# Nanobody against a Serratia tetratricopeptide repeat protein: what each mutation does at the interface

The target is a tetratricopeptide repeat protein from Serratia, or possibly one domain of it. Proteins of this family stack pairs of helices into a scaffold that often serves as a docking surface for other proteins.

The site considered here combines helix faces with nearby loops. The helices offer Arg40, Gln43, Thr44, Arg73 and Arg74, with greasy patches at Leu56 and Leu70. The loops add Asn2, Gln45, Pro46 and the stretch from Gly78 to Pro83. It is a largely polar surface with several positive charges, though Glu49 sits among them.

The binder is a nanobody, numbered sequentially along the chain. All structures and outcomes below are computed, not measured, so read every binding effect as a model's prediction.

Target sequence: MNLAGHCQAEHGSSPVAECIRQFETAARQGNAQAQLMLARWYQTQPAGEKTALSWLQKAAAQGEPAALALMARRHETGNGVEPSPAIARREYRQSAALGNPQAQRWLAEHSEGTEKLMWYQKAAQVGDVAAQRWLS

Starting nanobody: QVQLQESGGGLVQAGGSLRLSCAASGITISTNNMAWYRQTPGKQRERIAIIFKDGRTSYVDSVKGRFTISRDDAKNTMYLQMNSLIPEDTAVYYCNLYFIGFFSDEDFWGRGTQVTVSS

Co-folded model of the target and the binder:
Amino acid sequence: MNLAGHCQAEHGSSPVAECIRQFETAARQGNAQAQLMLARWYQTQPAGEKTALSWLQKAAAQGEPAALALMARRHETGNGVEPSPAIARREYRQSAALGNPQAQRWLAEHSEGTEKLMWYQKAAQVGDVAAQRWLS
Amino acid sequence: QVQLQESGGGLVQAGGSLRLSCAASGITISTNNMAWYRQTPGKQRERIAIIFKDGRTSYVDSVKGRFTISRDDAKNTMYLQMNSLIPEDTAVYYCNLYFIGFFSDEDFWGRGTQVTVSS
Repeated sequence: MNLAGHCQAEHGSSPVAECIRQFETAARQGNAQAQLMLARWYQTQPAGEKTALSWLQKAAAQGEPAALALMARRHETGNGVEPSPAIARREYRQSAALGNPQAQRWLAEHSEGTEKLMWYQKAAQVGDVAAQRWLS
Repeated sequence: QVQLQESGGGLVQAGGSLRLSCAASGITISTNNMAWYRQTPGKQRERIAIIFKDGRTSYVDSVKGRFTISRDDAKNTMYLQMNSLIPEDTAVYYCNLYFIGFFSDEDFWGRGTQVTVSS
């Protein structure tokens, strides 16, 4: 569930701003899940891209697996950071090792031989449909 | 497969206009936020305009008033109308679709189209 859906479920549509402020408080206190959710929220907001990157970097620095995969994608594409395939691959490896299926599938697609098979198997076990299809 | 294809780039004199197009396939643009980015050599890719699924738009200051983002849902195509172009607008322009998934987000990009503004 993204942050907008969570805040609506907790508070209805009217108090979304107060719900977001509560996540900002948790994020400032170091909660990596709150940091990730804020990064996703600000990515979709007007003038929010720099704020989104700042929160994403903090979540990734704490090892949040989805934040690592999203930072890897930024380094892969050069979005808000200098492009670096080497940094992207390292971040994808960290994310995949922590169980992130998107990162596991990315490694499967960018690996060869037994490593490719291993990463597809891991991604499929956690429900990645493309990995399940590849193995079938 | 999701594919985004930019077109409409080229060489234009300062003060001129261009209209960029981004045709999408494999995904519906009307239910997603879409954006235009640009990148100059030695710099990071920057978002310059976004159109939200609810139709709201937002621009960075350097293009506000000169560029207009829009979409045609029937053609599944996003546009960037660029007026009053200046040499500083020279860049590769990228179409972007940020998909918010149930488990993780997906970030789709076109290959880019070069815009060159001569003085």

The starting nanobody has no reliably modelled placement on the target, so its contacts are unknown.

## p.Ile100Leu/p.Asp107Glu

Both mutations fall in CDR3. Ile100Leu swaps one greasy side chain for another, and Asp107Glu keeps the negative charge on a longer arm. What the old residues touch is unknown.

Think of p.Ile100Leu/p.Asp107Glu as a predicted downgrade to binding, a plain one. The starting nanobody remains the current lead. The variant has no dependable pose either, so the contacts cannot explain the result.

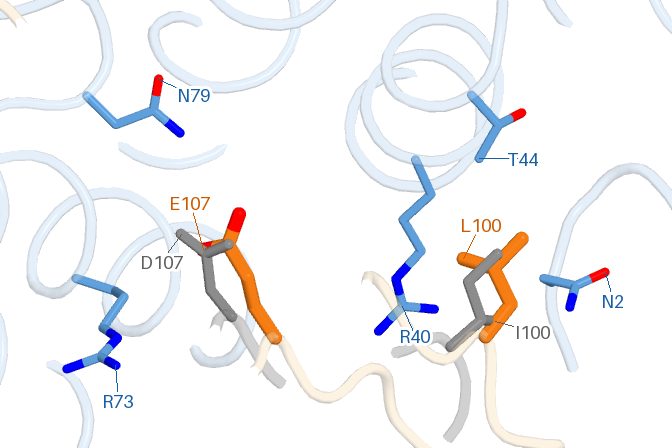
Close-up of p.Ile100Leu/p.Asp107Glu, with the old side chains gray, the new ones orange and the target's Asn2, Arg40, Thr44, Arg73 and Asn79 blue. Each close-up shows one of several predicted models, with close polar atoms joined by dashes; the text counts only contacts that most of the models share.

## p.Phe52Asn/p.Asp107Phe

Phe52Asn puts a small polar side chain in CDR2, while Asp107Phe trades a charge for an aromatic ring in CDR3. The old contacts are again unknown.

For this binder, p.Phe52Asn/p.Asp107Phe plainly helps binding, according to the prediction, and the variant becomes the current lead. A usable pose now appears. Phe107 rests against the target's Gln43, while Asn52 has no lasting contact. The broad ring probably covers Gln43 well, but the two mutations are not separated.

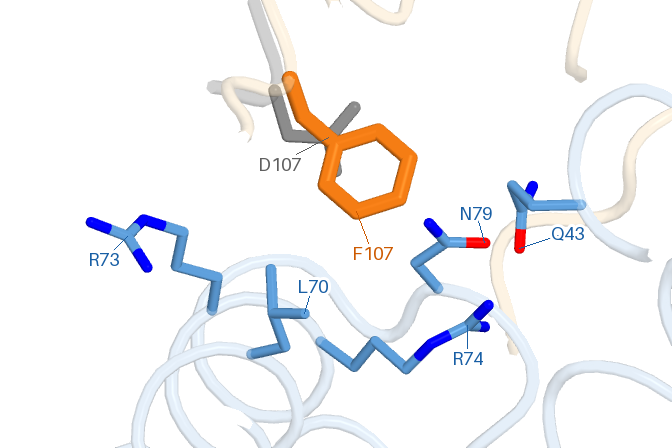
Close-up of p.Asp107Phe, with the target's Gln43, Leu70, Arg73, Arg74 and Asn79.

## p.Phe102Tyr/p.Phe103Leu

These neighbors sit in CDR3. In the current lead, Phe102 lies against the target's Met1, and Phe103 holds nothing steadily. The mutations add a hydroxyl at 102 and replace a ring with a smaller greasy side chain at 103.

Consider p.Phe102Tyr/p.Phe103Leu. Relative to the current lead, the predicted affinity is plainly raised, and the variant takes over as lead. The new side chains do little themselves: Tyr102 only grazes Met1, and Leu103 only grazes Val126. The gains lie nearby, where the binder's Asp105 and Phe107 reach the target's Leu70 and Glu106 forms a salt bridge with the target's Arg105. The smaller Leu103 may let the loop settle differently.

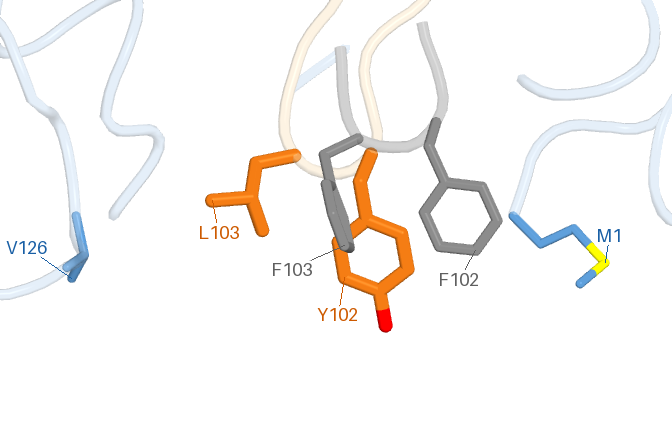
Close-up of p.Phe102Tyr/p.Phe103Leu, with the target's Met1 and Val126.

## p.Tyr98Asp/p.Gly101Tyr/p.Ser104Arg/p.Asp105Met

All four mutations are in CDR3. In the current lead, Tyr98 covers the target's Gln43 and Thr44, Gly101 makes a backbone hydrogen bond to Arg40, and Ser104 leans on Gln102. Asp105 forms a salt bridge with Arg40, touches Leu70 and makes a backbone hydrogen bond to Gln102.

One would expect the p.Tyr98Asp/p.Gly101Tyr/p.Ser104Arg/p.Asp105Met variant to bind the target far more weakly than the current lead, which stays in place. No reliable pose survives. Methionine has no charge with which to pair with Arg40, a likely part of the loss, but four simultaneous changes cannot be untangled.

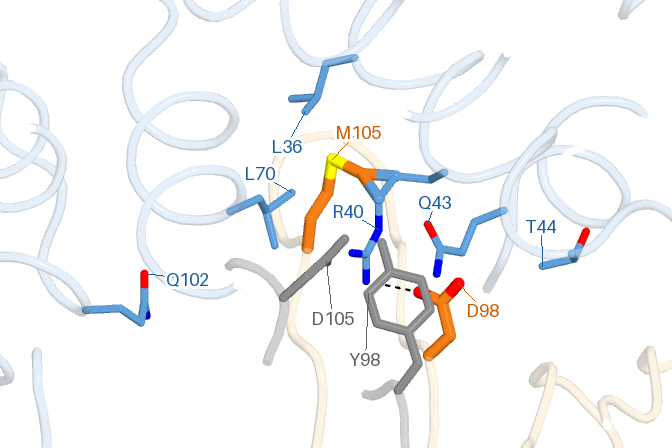
Close-up of p.Tyr98Asp and p.Asp105Met, with the target's Leu36, Arg40, Gln43, Thr44, Leu70 and Gln102.

## p.Ser58Tyr/p.Ile100Phe/p.Asp105Glu/p.Glu106His

In CDR2, Ser58 sits against the target's Pro46. In CDR3, Ile100 packs on Asn2, and Asp105 holds Arg40, Leu70 and Gln102 as before. The binder's Glu106 bridges the target's Arg73 and Arg105 and hydrogen-bonds to Gln102.

Think of p.Ser58Tyr/p.Ile100Phe/p.Asp105Glu/p.Glu106His as a severe downgrade to predicted binding; the current lead is unchanged. The model finds no trustworthy pose. Histidine is a poorer partner than glutamate for two arginines, which may contribute. Glu105 keeps its charge, so charge loss at 105 is not the explanation here.

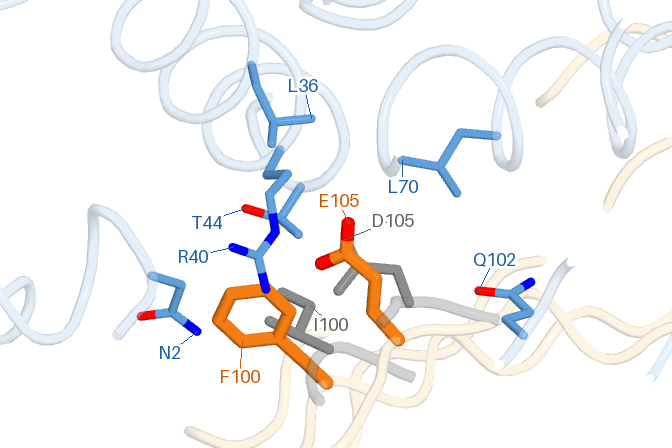
Close-up of p.Ile100Phe and p.Asp105Glu, the variant laid onto the earlier design's pose, with the target's Asn2, Leu36, Arg40, Thr44, Leu70 and Gln102.

## p.Asp105Ser/p.Phe107Met

Asp105 still pairs with the target's Arg40, and Phe107 lies across Gln43 and Leu70. The mutations remove the charge at 105 and exchange the ring at 107 for a flexible, greasy chain.

For this binder, p.Asp105Ser/p.Phe107Met strongly hinders predicted binding, so the current lead is kept. The pose is no longer dependable. Serine cannot supply the charge that faces Arg40, a plausible reason, though the change at 107 may matter equally.

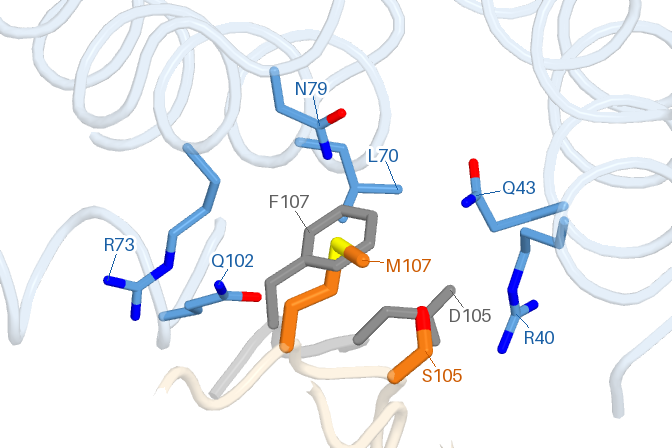
Close-up of p.Asp105Ser/p.Phe107Met, the variant laid onto the earlier design's pose, with the target's Arg40, Gln43, Leu70, Arg73, Asn79 and Gln102.

## p.Thr57Ile/p.Ser104Asp

Thr57, in CDR2, has no lasting contact. Ser104, in CDR3, rests on the target's Gln102. One mutation adds greasy bulk, the other a negative charge.

Consider p.Thr57Ile/p.Ser104Asp. Relative to the current lead, the predicted affinity is plainly raised, and this variant becomes the lead. Ile57 brushes Pro46, Asp104 stays on Gln102, Arg56 now packs on Pro46 and Tyr102 on Met1. Against that, the binder's Glu106 loses the target's Arg105, and Phe107 loses Leu70. Greasy Ile57 probably suits the proline, but the contacts do not settle which mutation matters.

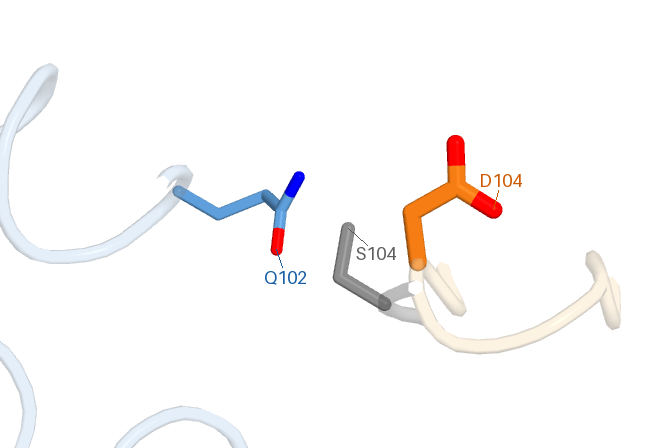
Close-up of p.Ser104Asp, with the target's Gln102.

## p.Tyr98Trp/p.Ile100Asp

Tyr98 covers the target's Gln43 and Thr44, while Ile100 lightly touches Asn2, Arg40 and Thr44. The mutations enlarge the aromatic surface at 98 and turn a greasy residue acidic at 100.

One would expect the p.Tyr98Trp/p.Ile100Asp variant to bind the target far more weakly than the current lead, which therefore stands. No confident placement remains. The contacts don't say why, since an acid near Arg40 is not an obvious mismatch.

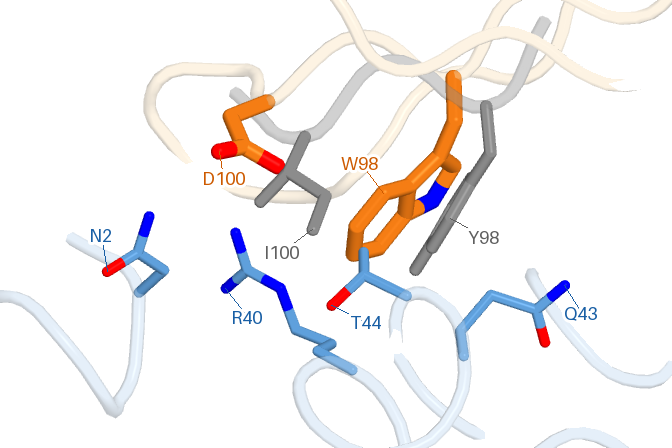
Close-up of p.Tyr98Trp/p.Ile100Asp, with the target's Asn2, Arg40, Gln43 and Thr44.

## p.Lys53Arg/p.Tyr98Trp

Lys53, in CDR2, grazes the target's Asn2, and its mutation keeps the positive charge. Tyr98 again covers Gln43 and Thr44.

Think of p.Lys53Arg/p.Tyr98Trp as a large predicted downgrade to binding, leaving the current lead where it is. Trp98 keeps both of its predecessor's contacts, while Arg53 holds nothing steadily. Elsewhere, Asn33 leaves Thr44, Arg56 leaves Pro46 and Gly101 loses its backbone hydrogen bond to Arg40. New contacts form at the target's Arg105, Leu70 and Thr77, so the tally alone does not explain so large a drop.

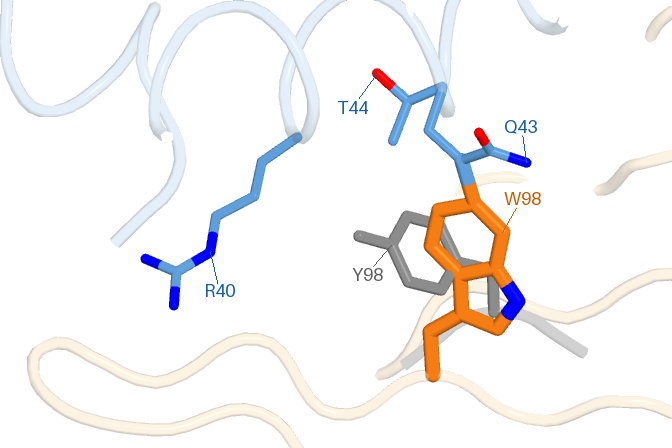
Close-up of p.Tyr98Trp, with the target's Arg40, Gln43 and Thr44.

## p.Lys53Arg/p.Tyr98Trp/p.Ile100Asp/p.Phe107Gly

This variant joins the mutations at 53, 98 and 100 with Phe107Gly, which removes a ring resting on the target's Gln43. The other old contacts are those just described.

For this binder, p.Lys53Arg/p.Tyr98Trp/p.Ile100Asp/p.Phe107Gly plainly helps predicted binding, and it becomes the current lead. Trp98 holds Gln43 and Thr44, Asp100 grazes Asn2 and Thr44, and Arg53 and Gly107 have no lasting contact. Leu103 now packs on Ala39, Arg40 and Gln43. Removing the bulky Phe107 may make room for that, but the benefit belongs to the combination.

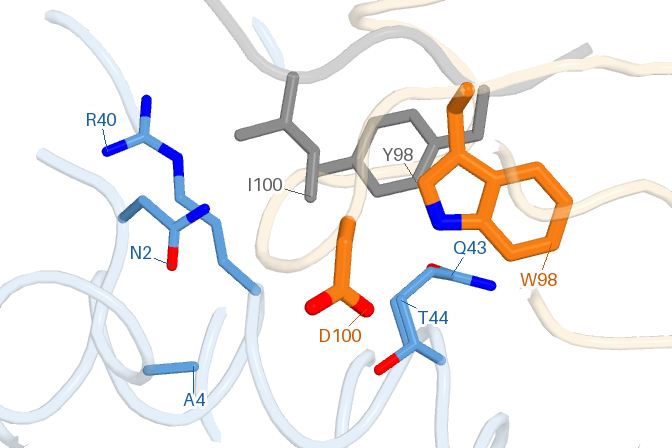
Close-up of p.Tyr98Trp and p.Ile100Asp, with the target's Asn2, Ala4, Arg40, Gln43 and Thr44.

## p.Tyr102Phe/p.Asp104Thr

In the current lead, Tyr102 skims the target's Arg40, Gln43 and Thr44. Asp104 forms a salt bridge with Arg74, hydrogen-bonds to Asn79 and packs on Gln43, despite the like charge of nearby Glu49.

Consider p.Tyr102Phe/p.Asp104Thr. Relative to the current lead, which is retained, the predicted affinity is greatly lowered. Phe102 keeps the light contacts, and Thr104 keeps Gln43 and Asn79 but, being uncharged, not the salt bridge. Asp105 picks up Arg74 instead, so the likelier cost includes the lost contacts of Asn33, Arg47 and Asn52 around Thr44 and Gln45.

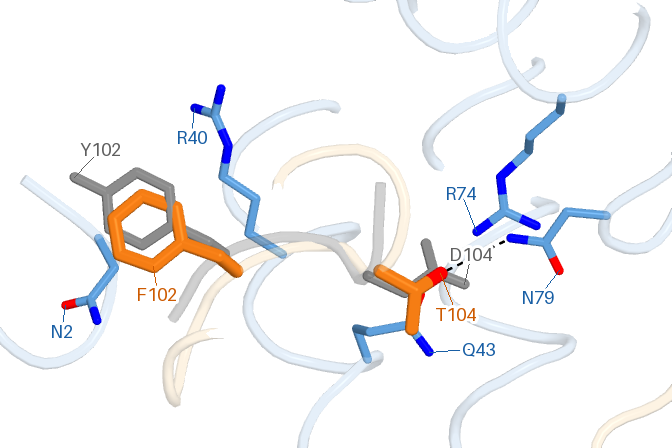
Close-up of p.Tyr102Phe/p.Asp104Thr, with the target's Asn2, Arg40, Gln43, Arg74 and Asn79.

## p.Tyr102Trp/p.Leu103Gly

Tyr102 makes only light contacts, but Leu103 is buried against the target's Ala39, Arg40, Gln43, Leu56 and Leu70. The mutations enlarge the first and strip the second of its side chain.

One would expect the p.Tyr102Trp/p.Leu103Gly variant to bind the target far more weakly than the current lead, which holds. The pose is lost. Glycine has nothing to offer Leu56 and Leu70, probably a major part of the problem.

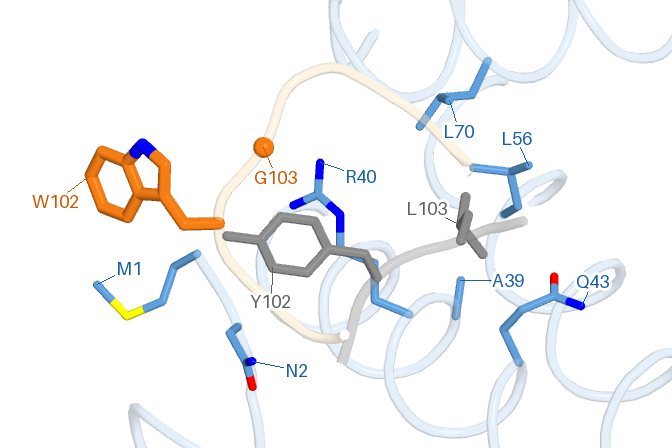
Close-up of p.Tyr102Trp/p.Leu103Gly, the variant laid onto the earlier design's pose, with the target's Met1, Asn2, Ala39, Arg40, Gln43, Leu56 and Leu70.

## p.Gly101Asp/p.Asp104Trp

Gly101 lightly touches the target's Asn2, Arg40 and Thr44, and Asp104 pairs with Arg74. The mutations add an acid at 101 and replace one with a large ring system at 104.

Think of p.Gly101Asp/p.Asp104Trp as a steep downgrade to predicted binding, with the current lead unchanged. No reliable pose results. Tryptophan cannot replace the charge facing Arg74, a likely contributor.

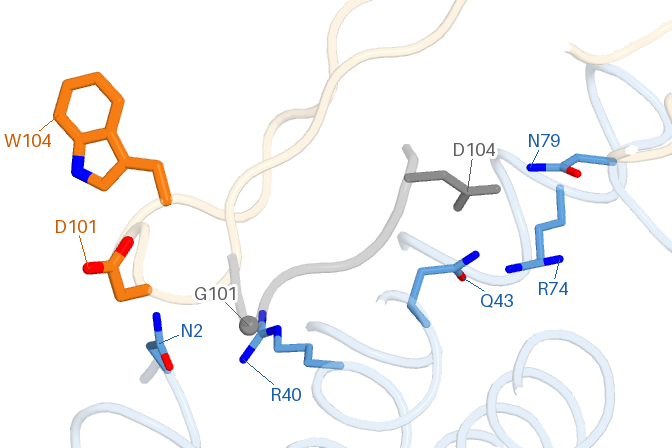
Close-up of p.Gly101Asp/p.Asp104Trp, the variant laid onto the earlier design's pose, with the target's Asn2, Arg40, Gln43, Arg74 and Asn79.

## p.Asn33Glu/p.Gly101Asp

Asn33, in CDR1, packs on the target's Thr44, close to where Gly101 makes its light contacts. Both mutations introduce a negative charge.

For this binder, p.Asn33Glu/p.Gly101Asp strongly hinders predicted binding, and the current lead remains. The model again loses its placement. Added bulk at the glycine is a possible cause, though Asn33Glu could be just as responsible.

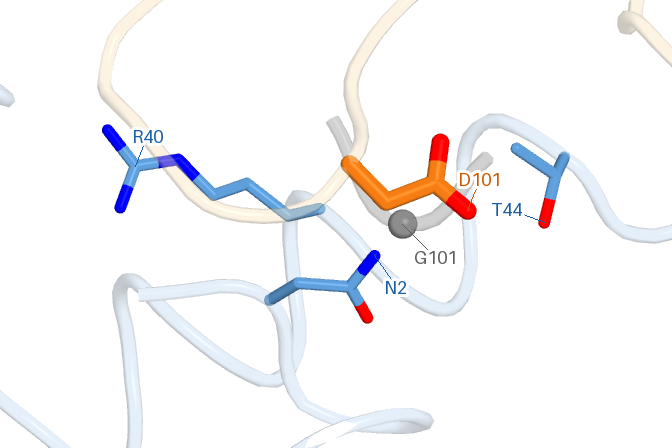
Close-up of p.Gly101Asp, the variant laid onto the earlier design's pose, with the target's Asn2, Arg40 and Thr44.

## p.Tyr102Met/p.Asp105Arg

Tyr102 skims Arg40, Gln43 and Thr44. Asp105 now packs on the target's Arg73 and hydrogen-bonds to Asn79. The mutations remove a ring and reverse a charge.

Consider p.Tyr102Met/p.Asp105Arg. Relative to the current lead, which stays, the predicted affinity is greatly lowered. No dependable pose is left. An arginine placed beside Arg73 probably meets repulsion between like charges.

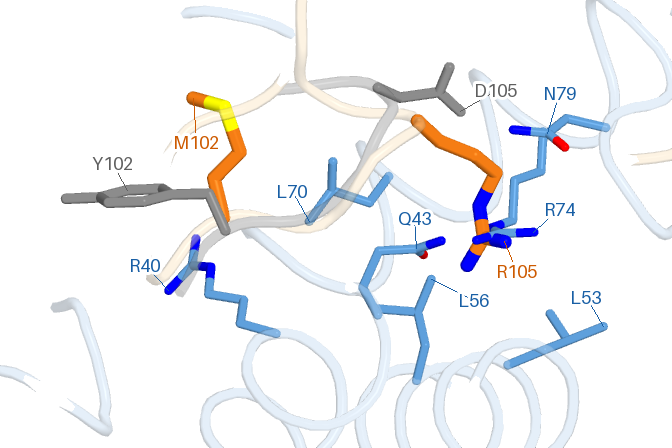
Close-up of p.Tyr102Met/p.Asp105Arg, the variant laid onto the earlier design's pose, with the target's Arg40, Gln43, Leu53, Leu56, Leu70, Arg74 and Asn79.

## p.Ile50Thr/p.Ser58Ile

Both positions are in CDR2. Ile50 packs on the target's Thr44 and Ser58 on Pro46. The mutations shift greasy character from 50 to 58.

One would expect the p.Ile50Thr/p.Ser58Ile variant to bind the target far more weakly than the current lead, which is kept. The binder moves: Thr50 and Ile58 both sit on Thr77, Asn33 leaves Thr44, and Arg47 loses its hydrogen bonds to the backbone of Gln43 and Gln45. The altered CDR2 surface probably favors a different, poorer seat.

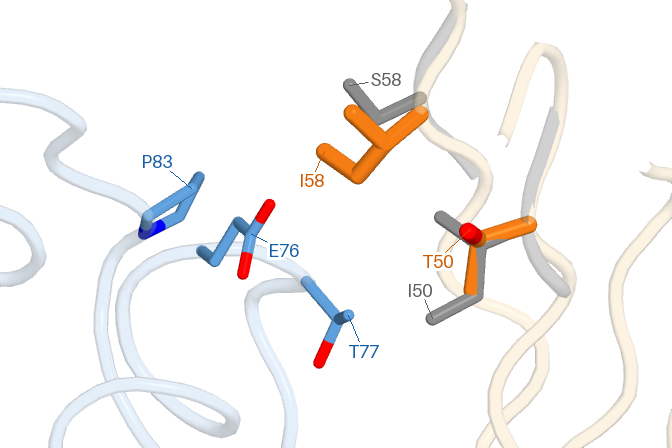
Close-up of p.Ile50Thr/p.Ser58Ile, the old binder laid onto the new pose, with the target's Glu76, Thr77 and Pro83.

## The best design overall

The best design is the p.Lys53Arg/p.Tyr98Trp/p.Ile100Asp/p.Phe107Gly variant, which also carries the mutations kept earlier. It is predicted to be far better than the starting nanobody, with a confident modelled interface.

Final nanobody: QVQLQESGGGLVQAGGSLRLSCAASGITISTNNMAWYRQTPGKQRERIAIINRDGRISYVDSVKGRFTISRDDAKNTMYLQMNSLIPEDTAVYYCNLWFDGYLDDEGFWGRGTQVTVSS

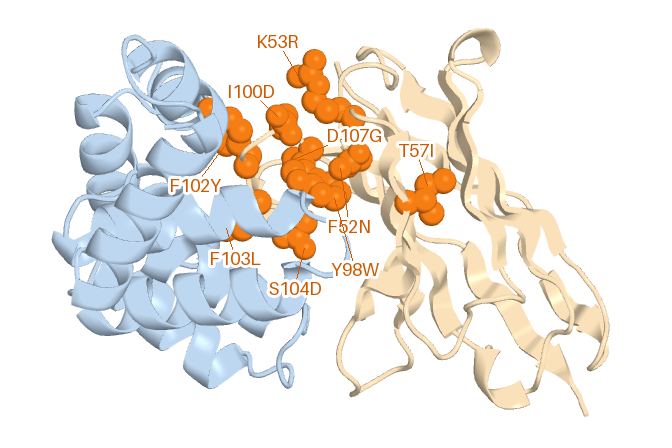
The whole final complex, with the target pale blue, the binder pale orange and the side chains that differ from the start shown as orange spheres.

## What this target wants from a binder

The predictions favor a CDR3 that combines grease with negative charge. Leu103 fills the patch around Leu56 and Leu70, and glycine there coincides with a lost pose. Trp98 covers Gln43 and Thr44, but it scores well only in one combination, so it is no safe upgrade alone.

Acids suit the arginines: in the final model Asp104 pairs with Arg74, Glu106 with Arg40, and Asp105 packs on Arg73. Every replacement tried at 105 accompanies a large predicted loss, even glutamate, so size may matter as well as charge. Position 101 is best left as glycine, since neither tyrosine nor aspartate is tolerated in the combinations tried. Tyr102 is also worth keeping, although its partners' changes blur the evidence.

Around CDR3, the predictions favor small or polar residues that fit closely: Asn33 on Thr44, Asn52 bonding to the backbone of Thr44, and Ser58 on Pro46. Ile50 adds a greasy contact to Thr44, and the framework's Arg47 pairs with Glu49 and bonds to the backbone of Gln43 and Gln45. What to avoid is positive charge facing the arginines, bulk at 101 and an emptied 103. Position 107 depends on its surroundings, with phenylalanine favored early and glycine later.